# Editing a nanobody against serine hydroxymethyltransferase

The target is serine hydroxymethyltransferase from Paenibacillaceae.

Target sequence: MTWAFVIDDRLGIPLPQLDLEWEQYSDRDRSEILLRWEEIRGTIPDQVKRLEQIIIKKQGQLNVEENFKLSCELNSEIAELAATINELHLWFRVNQDITASASHH

Starting nanobody sequence: EVQLVESGGGLVKPGGSLRLSCAASGFTISTYIVAWFRQAPGKEREFVSAIMINGKTHYADSVKGRFTISRDNAKNSLYLQMNSLRAEDTAVYYCAAGSPPAFYDDNDDNWVWGQGTLVTVSS

Predicted complex (target, then binder):
């Protein structure tokens, strides 16, 4: 196959990996790619909610952490999760131009 | 134009007190982890005290109960009140600010450092 969706461990969703330029795919392949992406895109709101719950838990841990090194690690983990959520929002807005977004990663 | 400028260092006798100040410019300290570090002659830089973005404070074991960190957001300044000073507190004291992802590591590029103020505790 000349296309696949491969899980991105950080985002927690599959992202498209296209071996051809978009124009080189058949109408059937393009339809299958877009259908699969629409299914994955539909899971993004629940993934964002899951990451938000992790942030809330880590904020609670940060509030009571007495070790400065561990506090800095927790703070950095929260910042990384927030950045991941922002990137998920960007992917959520991608509907038909998936090749442009994939090339930016 | 992000800058931290320490002041208030000097010579003091054991048991004395000093108050260090750190004025921040070019950024708002309430959105950063802010901290004091110190480096004694011939030693590596070590953590003294910090205020996390959420306001939680931390102290090194060697200074707990003697030093108090505080922040004045209106003056964009960080302070360190040092009481019951000891000879081993002699060091250059550095103000530092870390934006996430800032880690506890004095080689972390996410920290902004002041130039330091010398504190000497000597009879």
């Amino acid at each position: 196959m000349t296309w696949a969706f491969v899980i991105d461990d950080r985002l927690g969703i599959p992202l498209p990996q296209l071996d051809l330029e978009w124009e080189q795919y058949s109408d059937r392949d393009r339809s299958e790619i877009l259908l699969r992406w629409e299914e994955i895109r539909g899971t993004i709101p629940d993934q964002v909610k899951r990451l938000e719950q992790i942030i809330i838990k880590k904020q609670g841990q940060l509030n009571v952490e007495e070790n400065f090194k561990l506090s800095c690690e927790l703070n950095s983990e929260i910042a990384e999760l927030a950045a991941t959520i922002n990137e998920l929002h960007l992917w959520f807005r991608v509907n038909q131009d998936i090749t442009a977004s994939a090339s930016h990663h | 134009e992000v800058q931290l400028v320490e002041s208030g260092g000097g010579l003091v006798k054991p048991g004395g007190s000093l108050r260090l100040s750190c004025a921040a410019s070019g950024f708002t300290i309430s959105t950063y982890i802010v901290a004091w570090f110190r480096q004694a002659p011939g030693k590596e830089r070590e953590f003294v005290s910090a205020i996390m973005i959420n306001g939680k404070t931390h102290y090194a074991d060697s200074v707990k109960g003697r030093f108090t960190i505080s922040r004045d957001n209106a003056k964009n300044s960080l302070y360190l009140q040092m009481n019951s000073l000891r000879a081993e507190d002699t060091a250059v004291y550095y103000c530092a600010a870390g934006s996430p992802p800032a880690f506890y590591d004095d080689n972390d590029d996410n920290w902004v450092w002041g130039q330091g103020t010398l504190v000497t505790v000597s009879s």

All structures here are computed, and every outcome comes from comparing predicted interfaces, with nothing measured.

## 1. What follows from changing the binder's methionine 52 to valine, asparagine 54 to glycine and phenylalanine 103 to proline?

This candidate is predicted to bind much more weakly than the starting design, which remains the incumbent. In the original CDR2, Met52 rests against target Phe68 and Ser71, and Asn54 hydrogen-bonds to target Asn63. In CDR3, Phe103 meets target Ser76. All three replacements are smaller and may give up these contacts, but the model cannot place the candidate reliably.

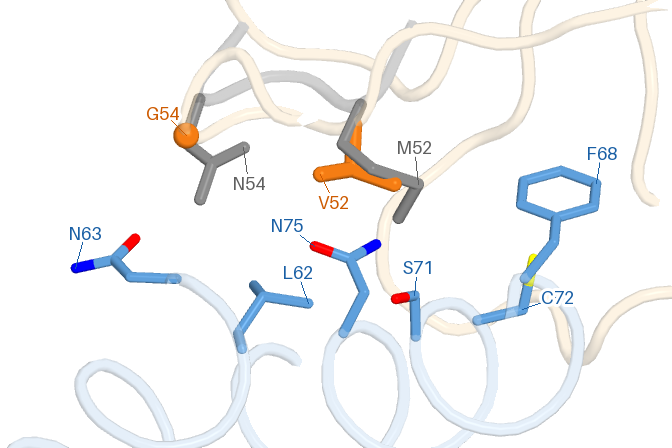
Methionine 52 to valine and asparagine 54 to glycine, with old side chains gray, new ones orange, and target residues, including Asn63, Phe68 and Ser71, blue. Here and below, any dashes link polar atoms that lie close in one sampled model; some don't hold up in repeat predictions, and the text doesn't count them.

## 2. How does the binder fare with asparagine 54 to tryptophan and tyrosine 104 to aspartate?

By the model, it is less likely to bind. Tryptophan replaces the small amide that bonds to target Asn63, while aspartate removes a CDR3 ring lying against target Phe68 and Lys69. A negative charge might suit the lysine but would cover the phenylalanine poorly. No dependable pose emerges to test that idea.

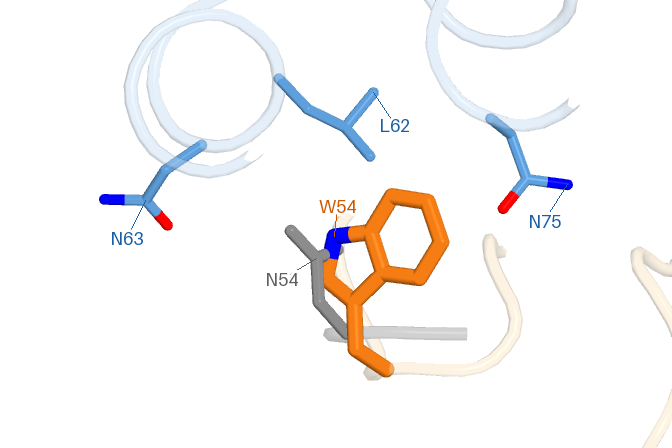
Asparagine 54 to tryptophan, beside target Leu62, Asn63 and Asn75.

## 3. What about proline 101 to leucine, alanine 102 to leucine and phenylalanine 103 to tyrosine in CDR3?

Predicted binding is weaker, so the incumbent stays. This stretch gathers around target Ser76: Pro101 grazes it, the Ala102 backbone hydrogen-bonds to it, and Phe103 leans on it. Enlarging three neighbours at once may crowd the loop, though the new arrangement is uncertain and no single edit can be blamed.

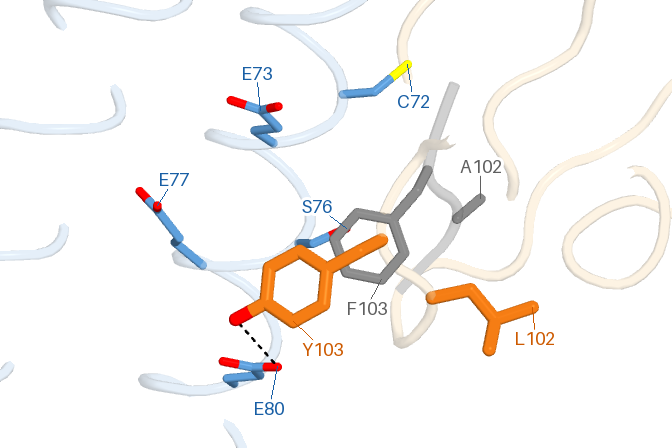
Phenylalanine 103 to tyrosine and alanine 102 to leucine, near target Cys72, Glu73 and Ser76.

## 4. What do alanine 50 to lysine and asparagine 54 to glutamine do in CDR2?

They make the candidate far less likely to bind, by the model, and leave it without a clear placement. The binder's small Ala50 sits against target Phe68, where a long, charged lysine would probably fit badly. Glutamine keeps the amide of Asn54, but its extra length could misalign the bond to target Asn63.

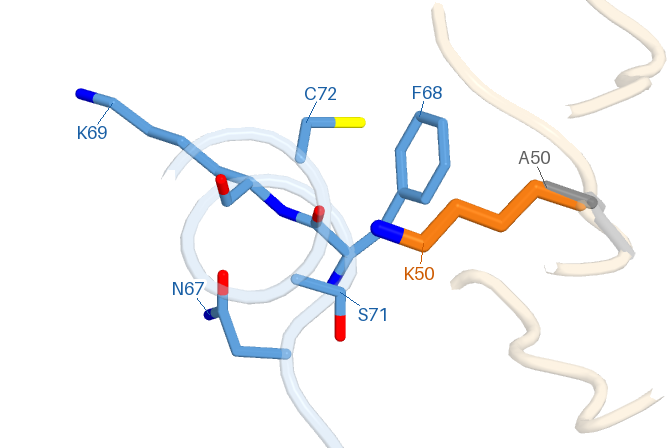
Alanine 50 to lysine, with the candidate laid onto the earlier design's pose, near target Phe68, Ser71 and Cys72.

## 5. How do methionine 52 to valine and lysine 56 to arginine affect the binder?

Much weaker binding is predicted. In the incumbent's CDR2, Lys56 runs along target Asn63, Val64 and Glu65 and forms a salt bridge with Glu66. Arginine preserves the charge but broadens the tip, and valine lacks methionine's reach toward target Phe68 and Ser71. Shape may therefore matter here, although the new contacts cannot be assigned.

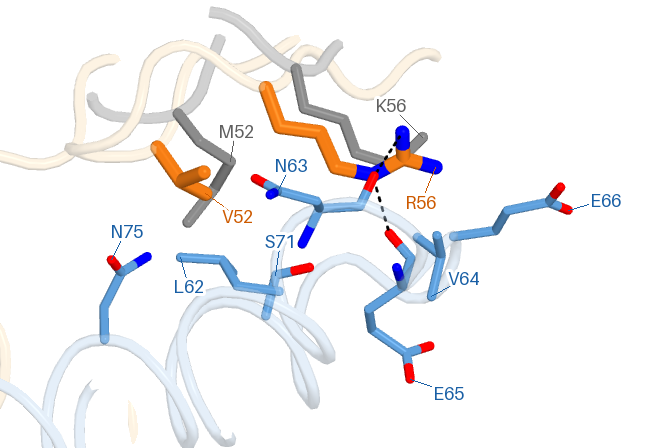
Lysine 56 to arginine and methionine 52 to valine, with target Asn63, Glu66 and Ser71.

## 6. What comes of asparagine 54 to phenylalanine, lysine 56 to glutamate and tyrosine 104 to phenylalanine?

The model finds this candidate far less likely to bind and offers no trustworthy pose. Glutamate reverses the charge that pairs with target Glu66, plausibly turning attraction into repulsion. The binder also loses the amide that bonds to target Asn63, while position 104 keeps its ring and sheds only a hydroxyl.

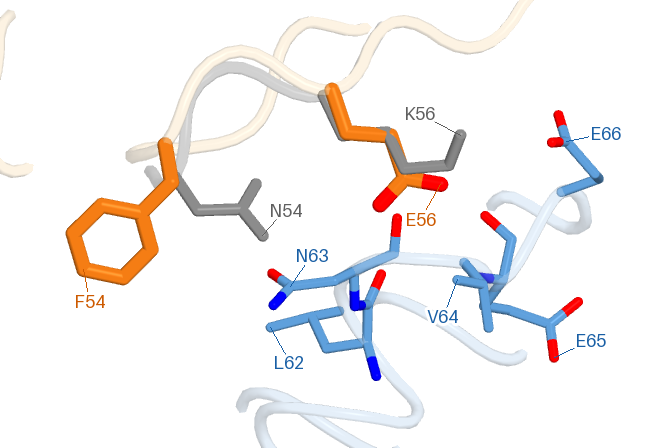
Asparagine 54 to phenylalanine and lysine 56 to glutamate, overlaid on the earlier design's pose beside target Asn63, Glu65 and Glu66.

## 7. Where do histidine 58 to proline and tyrosine 104 to phenylalanine leave the binder?

It is predicted to bind much more weakly. His58 in CDR2 hydrogen-bonds to target Ser71 and the backbone of target Glu66, while nestling against both and Phe68. Proline cannot donate such bonds and may distort the strand. That seems costlier than losing the Tyr104 hydroxyl, but the edits come together and the resulting pose is unresolved.

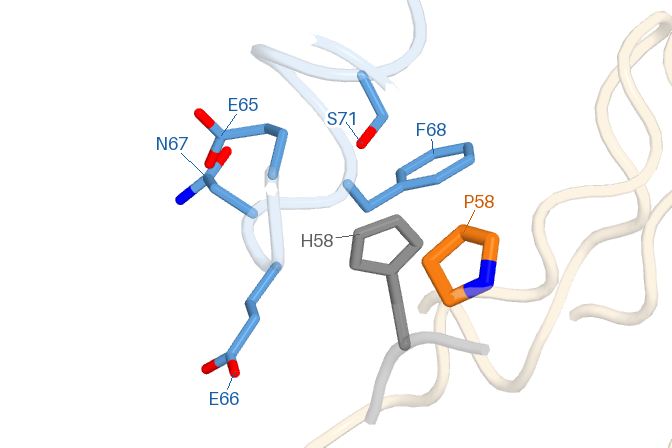
Histidine 58 to proline, facing target Glu66, Phe68 and Ser71.

## 8. What follows from isoleucine 53 to valine, glycine 98 to isoleucine and proline 101 to leucine?

This candidate is predicted to bind much more tightly and becomes the incumbent, carrying all three edits forward. In CDR2, Ile53 only brushes target Asn75, whereas Val53 settles against it with a backbone hydrogen bond. In CDR3, Leu101 trades proline's faint touch on target Ser76 for contact with Ala79 and Glu80, probably because it reaches farther along the helix. Position 98 has no steady target contact before or after.

Elsewhere, the binder's Met52 gains target Leu62 and Cys72, its Ile33 shifts from target Phe68 to Cys72, and its Tyr104 leaves target Phe68 and Lys69. The interface appears to resettle, and no edit earns the credit alone: Leu101 also appears in the less favoured candidate 3.

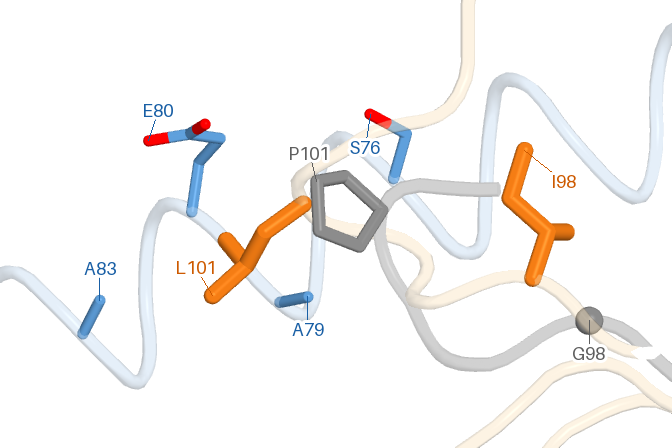
Proline 101 to leucine and glycine 98 to isoleucine, with target Ser76, Ala79 and Glu80.

## 9. How does the binder respond to histidine 58 to tyrosine and aspartate 105 to glutamine?

Binding becomes far less likely than for the new incumbent, by the model. Tyrosine may be too long to reproduce the bonds from His58 to target Glu66 and Ser71. In CDR3, neutral glutamine removes a like charge near target Glu73 but also forfeits the salt bridge from Asp105 to target Lys69. The candidate's own contacts are too uncertain to read.

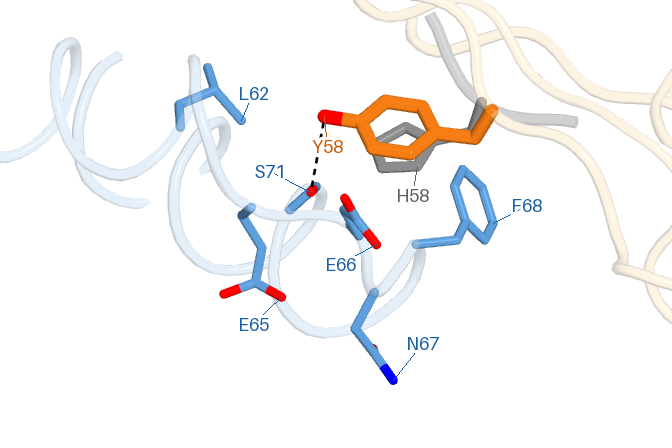
Histidine 58 to tyrosine, among target Glu66, Phe68 and Ser71.

## 10. What about methionine 52 to threonine, asparagine 54 to tyrosine and aspartate 105 to isoleucine?

The prediction is for much weaker binding. The binder's Met52 fits among target Leu62, Phe68, Ser71 and Cys72, whereas the shorter threonine only skims the surface. Tyr54 touches target Leu62, Asn75 and Ile78 but lacks asparagine's hydrogen bonds to Gln59 and Asn63. Ile105 lies against target Lys69 and Glu73, and the binder's Asp108 takes over the salt bridge to that lysine. The new contacts apparently cannot repay the losses.

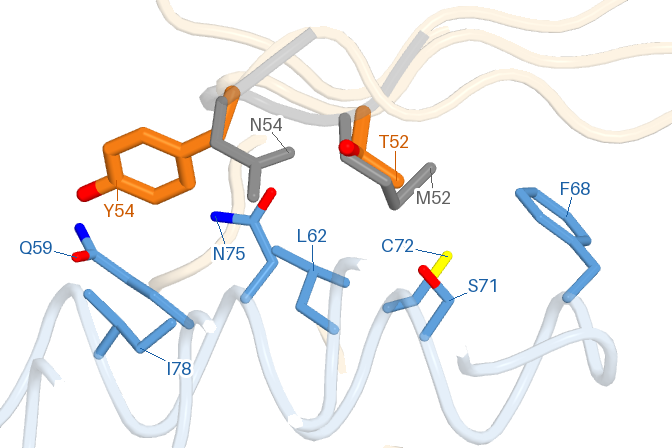
Asparagine 54 to tyrosine and methionine 52 to threonine, near target Gln59, Leu62, Phe68 and Ile78.

## 11. What do phenylalanine 103 to tyrosine and aspartate 108 to tyrosine do in CDR3?

Together they make the candidate more likely to bind, by the model, and it becomes the incumbent. Tyr103 keeps the ring's contacts with target Cys72 and Glu73 and adds Ser76, a partly polar patch that may suit its hydroxyl. Tyr108 just grazes target Phe68, where aspartate has no steady contact. The salt bridge to target Lys69 passes from the binder's Asp105 to Asp106, and the binder's Trp111 leaves target Phe68. Either edit could drive the gain.

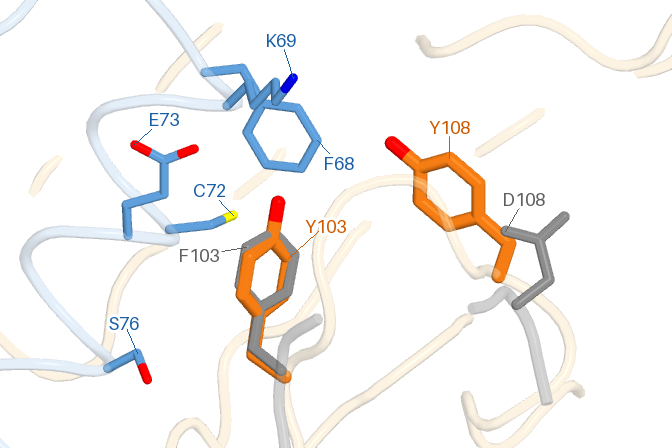
Phenylalanine 103 to tyrosine and aspartate 108 to tyrosine, with target Phe68, Cys72, Glu73 and Ser76.

## 12. How do valine 53 to histidine and proline 100 to leucine compare with the incumbent?

The pair is predicted to bind much more weakly. His53 loses valine's hold on target Asn75. In CDR3, Pro100 sits against target Asn75 and Ala79 with a backbone hydrogen bond to Ser76, while leucine offers only a backbone bond to Asn75. Proline's rigidity may help shape this loop. The binder's Tyr104 picks up contacts, but its Ile33, Met52 and Asn54 each give something up.

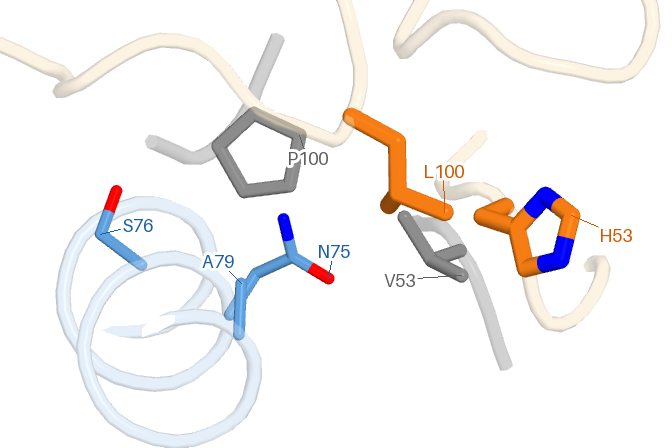
Proline 100 to leucine and valine 53 to histidine, beside target Asn75, Ser76 and Ala79.

## 13. What comes of isoleucine 33 to tryptophan, methionine 52 to asparagine and asparagine 54 to phenylalanine?

By the model, this candidate is far less likely to bind, and its position on the target is unsettled. Ile33 in CDR1 fits against target Cys72 and Asn75, where tryptophan may be too bulky. The CDR2 edits put a polar group at a largely hydrophobic site and a hydrophobic ring at a hydrogen-bonding one, a probable mismatch in both places.

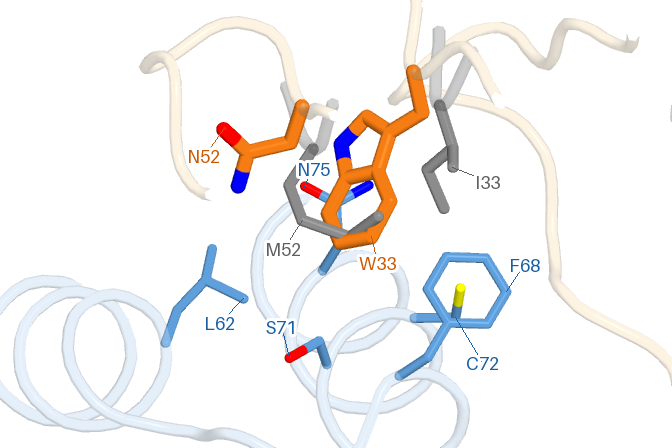
Isoleucine 33 to tryptophan and methionine 52 to asparagine, near target Leu62, Phe68, Cys72 and Asn75.

## 14. How does CDR3 take proline 100 to leucine, leucine 101 to phenylalanine and tyrosine 103 to tryptophan?

Modelled binding is much weaker. Leu100 again makes only a backbone bond to target Asn75. Phe101 scarcely reaches target Ala79 and loses Glu80, and Trp103 keeps target Ser76 but leaves Cys72 and Glu73. Although the binder's Tyr104 moves in, its Ile33 and Met52 lose target Cys72. The larger side chains seem to spoil the loop's fit along the helix.

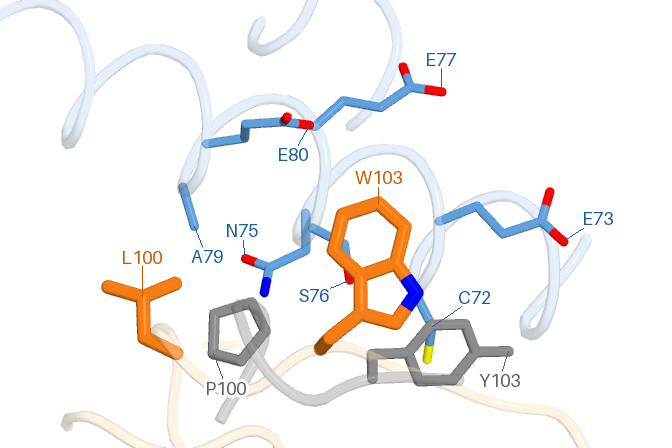
Tyrosine 103 to tryptophan and proline 100 to leucine, along target Cys72, Glu73, Asn75 and Ser76.

## 15. What happens in CDR2 with asparagine 54 to phenylalanine and lysine 56 to histidine?

The candidate is predicted to bind far more weakly. His56 retains lysine's hydrogen bonds to the target backbone at Asn63 and Glu65 and adds one at Leu62. Phe54, however, abandons target Gln59, Leu62 and Asn63 for Ile78. The lost amide is a plausible cause, though removing lysine's charge beside an acidic target loop may also count.

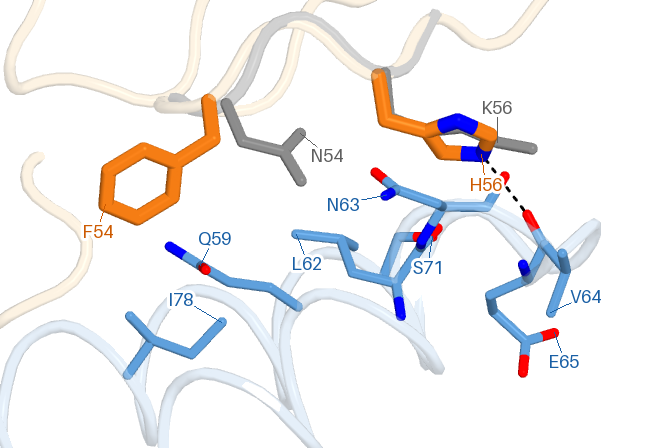
Lysine 56 to histidine and asparagine 54 to phenylalanine, with target Gln59, Asn63, Glu65 and Ile78.

## 16. Where do isoleucine 33 to asparagine and aspartate 105 to histidine lead?

They lead to a candidate that the model considers far less likely to bind and cannot position with confidence. Histidine should ease the repulsion between the binder's Asp105 and target Glu73. Any such benefit may be outweighed by making position 33 polar, since isoleucine supplies a hydrophobic surface against target Cys72 and Asn75.

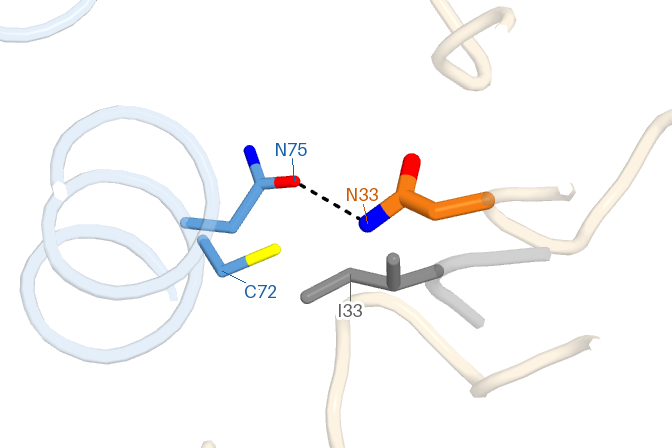
Isoleucine 33 to asparagine, next to target Cys72 and Asn75.

## 17. What is the effect of asparagine 54 to glycine and tyrosine 103 to proline?

Predicted binding weakens sharply. Neither new residue keeps a steady target contact: glycine has no side chain to bond with target Gln59 and Asn63, and proline leaves tyrosine's patch on target Cys72, Glu73 and Ser76. The binder's Tyr104 partly fills that vacancy, but its Val53 loses target Asn75 and its Met52 loses target Leu62, suggesting that the disturbance spreads.

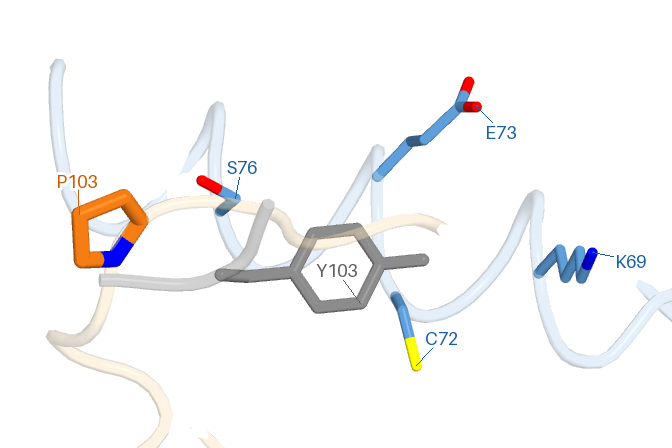
Tyrosine 103 to proline, opposite target Cys72, Glu73 and Ser76.

## 18. How does the binder fare with methionine 52 to isoleucine and lysine 56 to arginine?

It is far less likely to bind, by the model. Ile52 keeps target Leu62, Phe68 and Ser71 but exchanges Cys72 for Asn75. Arg56 preserves lysine's bonds to the target backbone and adds contact with Val64, while the binder's Asn54 loses its bond to target Gln59. Branching at position 52 may nudge CDR2, but these modest shifts only partly explain so large a drop.

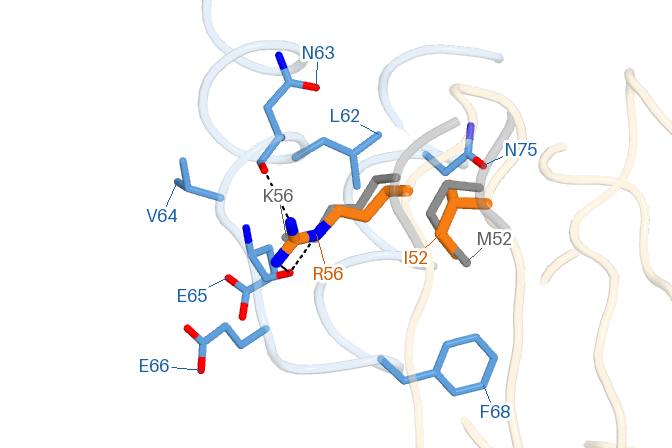
Lysine 56 to arginine and methionine 52 to isoleucine, near target Leu62, Asn63, Val64 and Phe68.

## 19. What about valine 53 to isoleucine with lysine 56 to arginine?

Much weaker binding is predicted, and the incumbent stays. Ile53 holds target Asn75 as valine does, and Arg56 repeats lysine's interactions with target Asn63 and Glu65. The contacts do not explain this result.

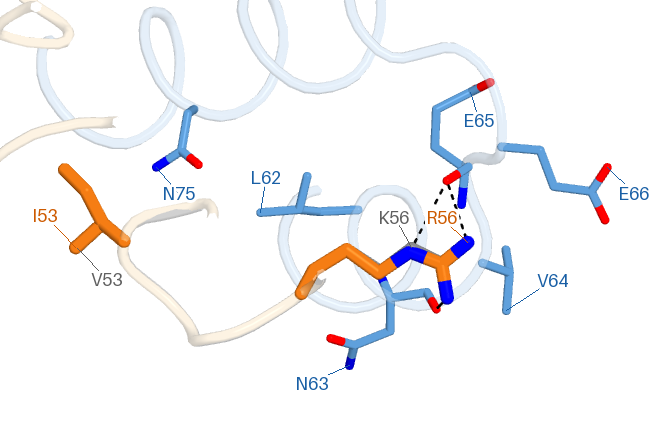
Lysine 56 to arginine and valine 53 to isoleucine, with target Asn63, Glu65 and Asn75.

## What does this target want from a binder?

The best design overall is candidate 11, which has a confidently modelled interface and is predicted to bind much more tightly than the start. It carries isoleucine 53 to valine, glycine 98 to isoleucine, proline 101 to leucine, phenylalanine 103 to tyrosine and aspartate 108 to tyrosine.

Final nanobody sequence: EVQLVESGGGLVKPGGSLRLSCAASGFTISTYIVAWFRQAPGKEREFVSAIMVNGKTHYADSVKGRFTISRDNAKNSLYLQMNSLRAEDTAVYYCAAISPLAYYDDNYDNWVWGQGTLVTVSS

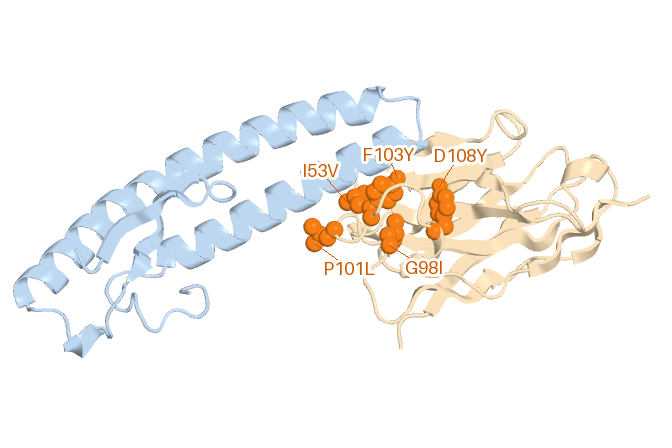
The whole final complex, with the target pale blue, the binder pale orange and the side chains that differ from the start as orange spheres.

The predictions favor a closely fitted hydrophobic centre. The binder's framework Phe47 and small Ala50 meet target Phe68, its flexible Met52 spans target Leu62, Phe68, Ser71 and Cys72, and its aliphatic Ile33 and Val53 lie against target Asn75. Beside this centre, they favor CDR2 hydrogen bonders: a short amide at 54 for target Gln59 and Asn63, lysine at 56 for the target backbone at Asn63 and Glu65, and histidine at 58 for target Glu66 and Ser71.

In CDR3, they favor rigid Pro100, aliphatic Leu101 and aromatic Tyr103 along the target helix from Cys72 to Glu80, with an aspartate within reach of target Lys69.

Because every candidate combines edits, advice on single positions is an inference. Still, the predictions disfavor every candidate that replaces the binder's Ile33, Ala50, Met52, Asn54, Lys56, His58 or Pro100, even with a residue as similar as arginine is to lysine. They argue against polar or charged groups in the hydrophobic centre, rings in place of the amide at 54, and further bulk across positions 100, 101 and 103.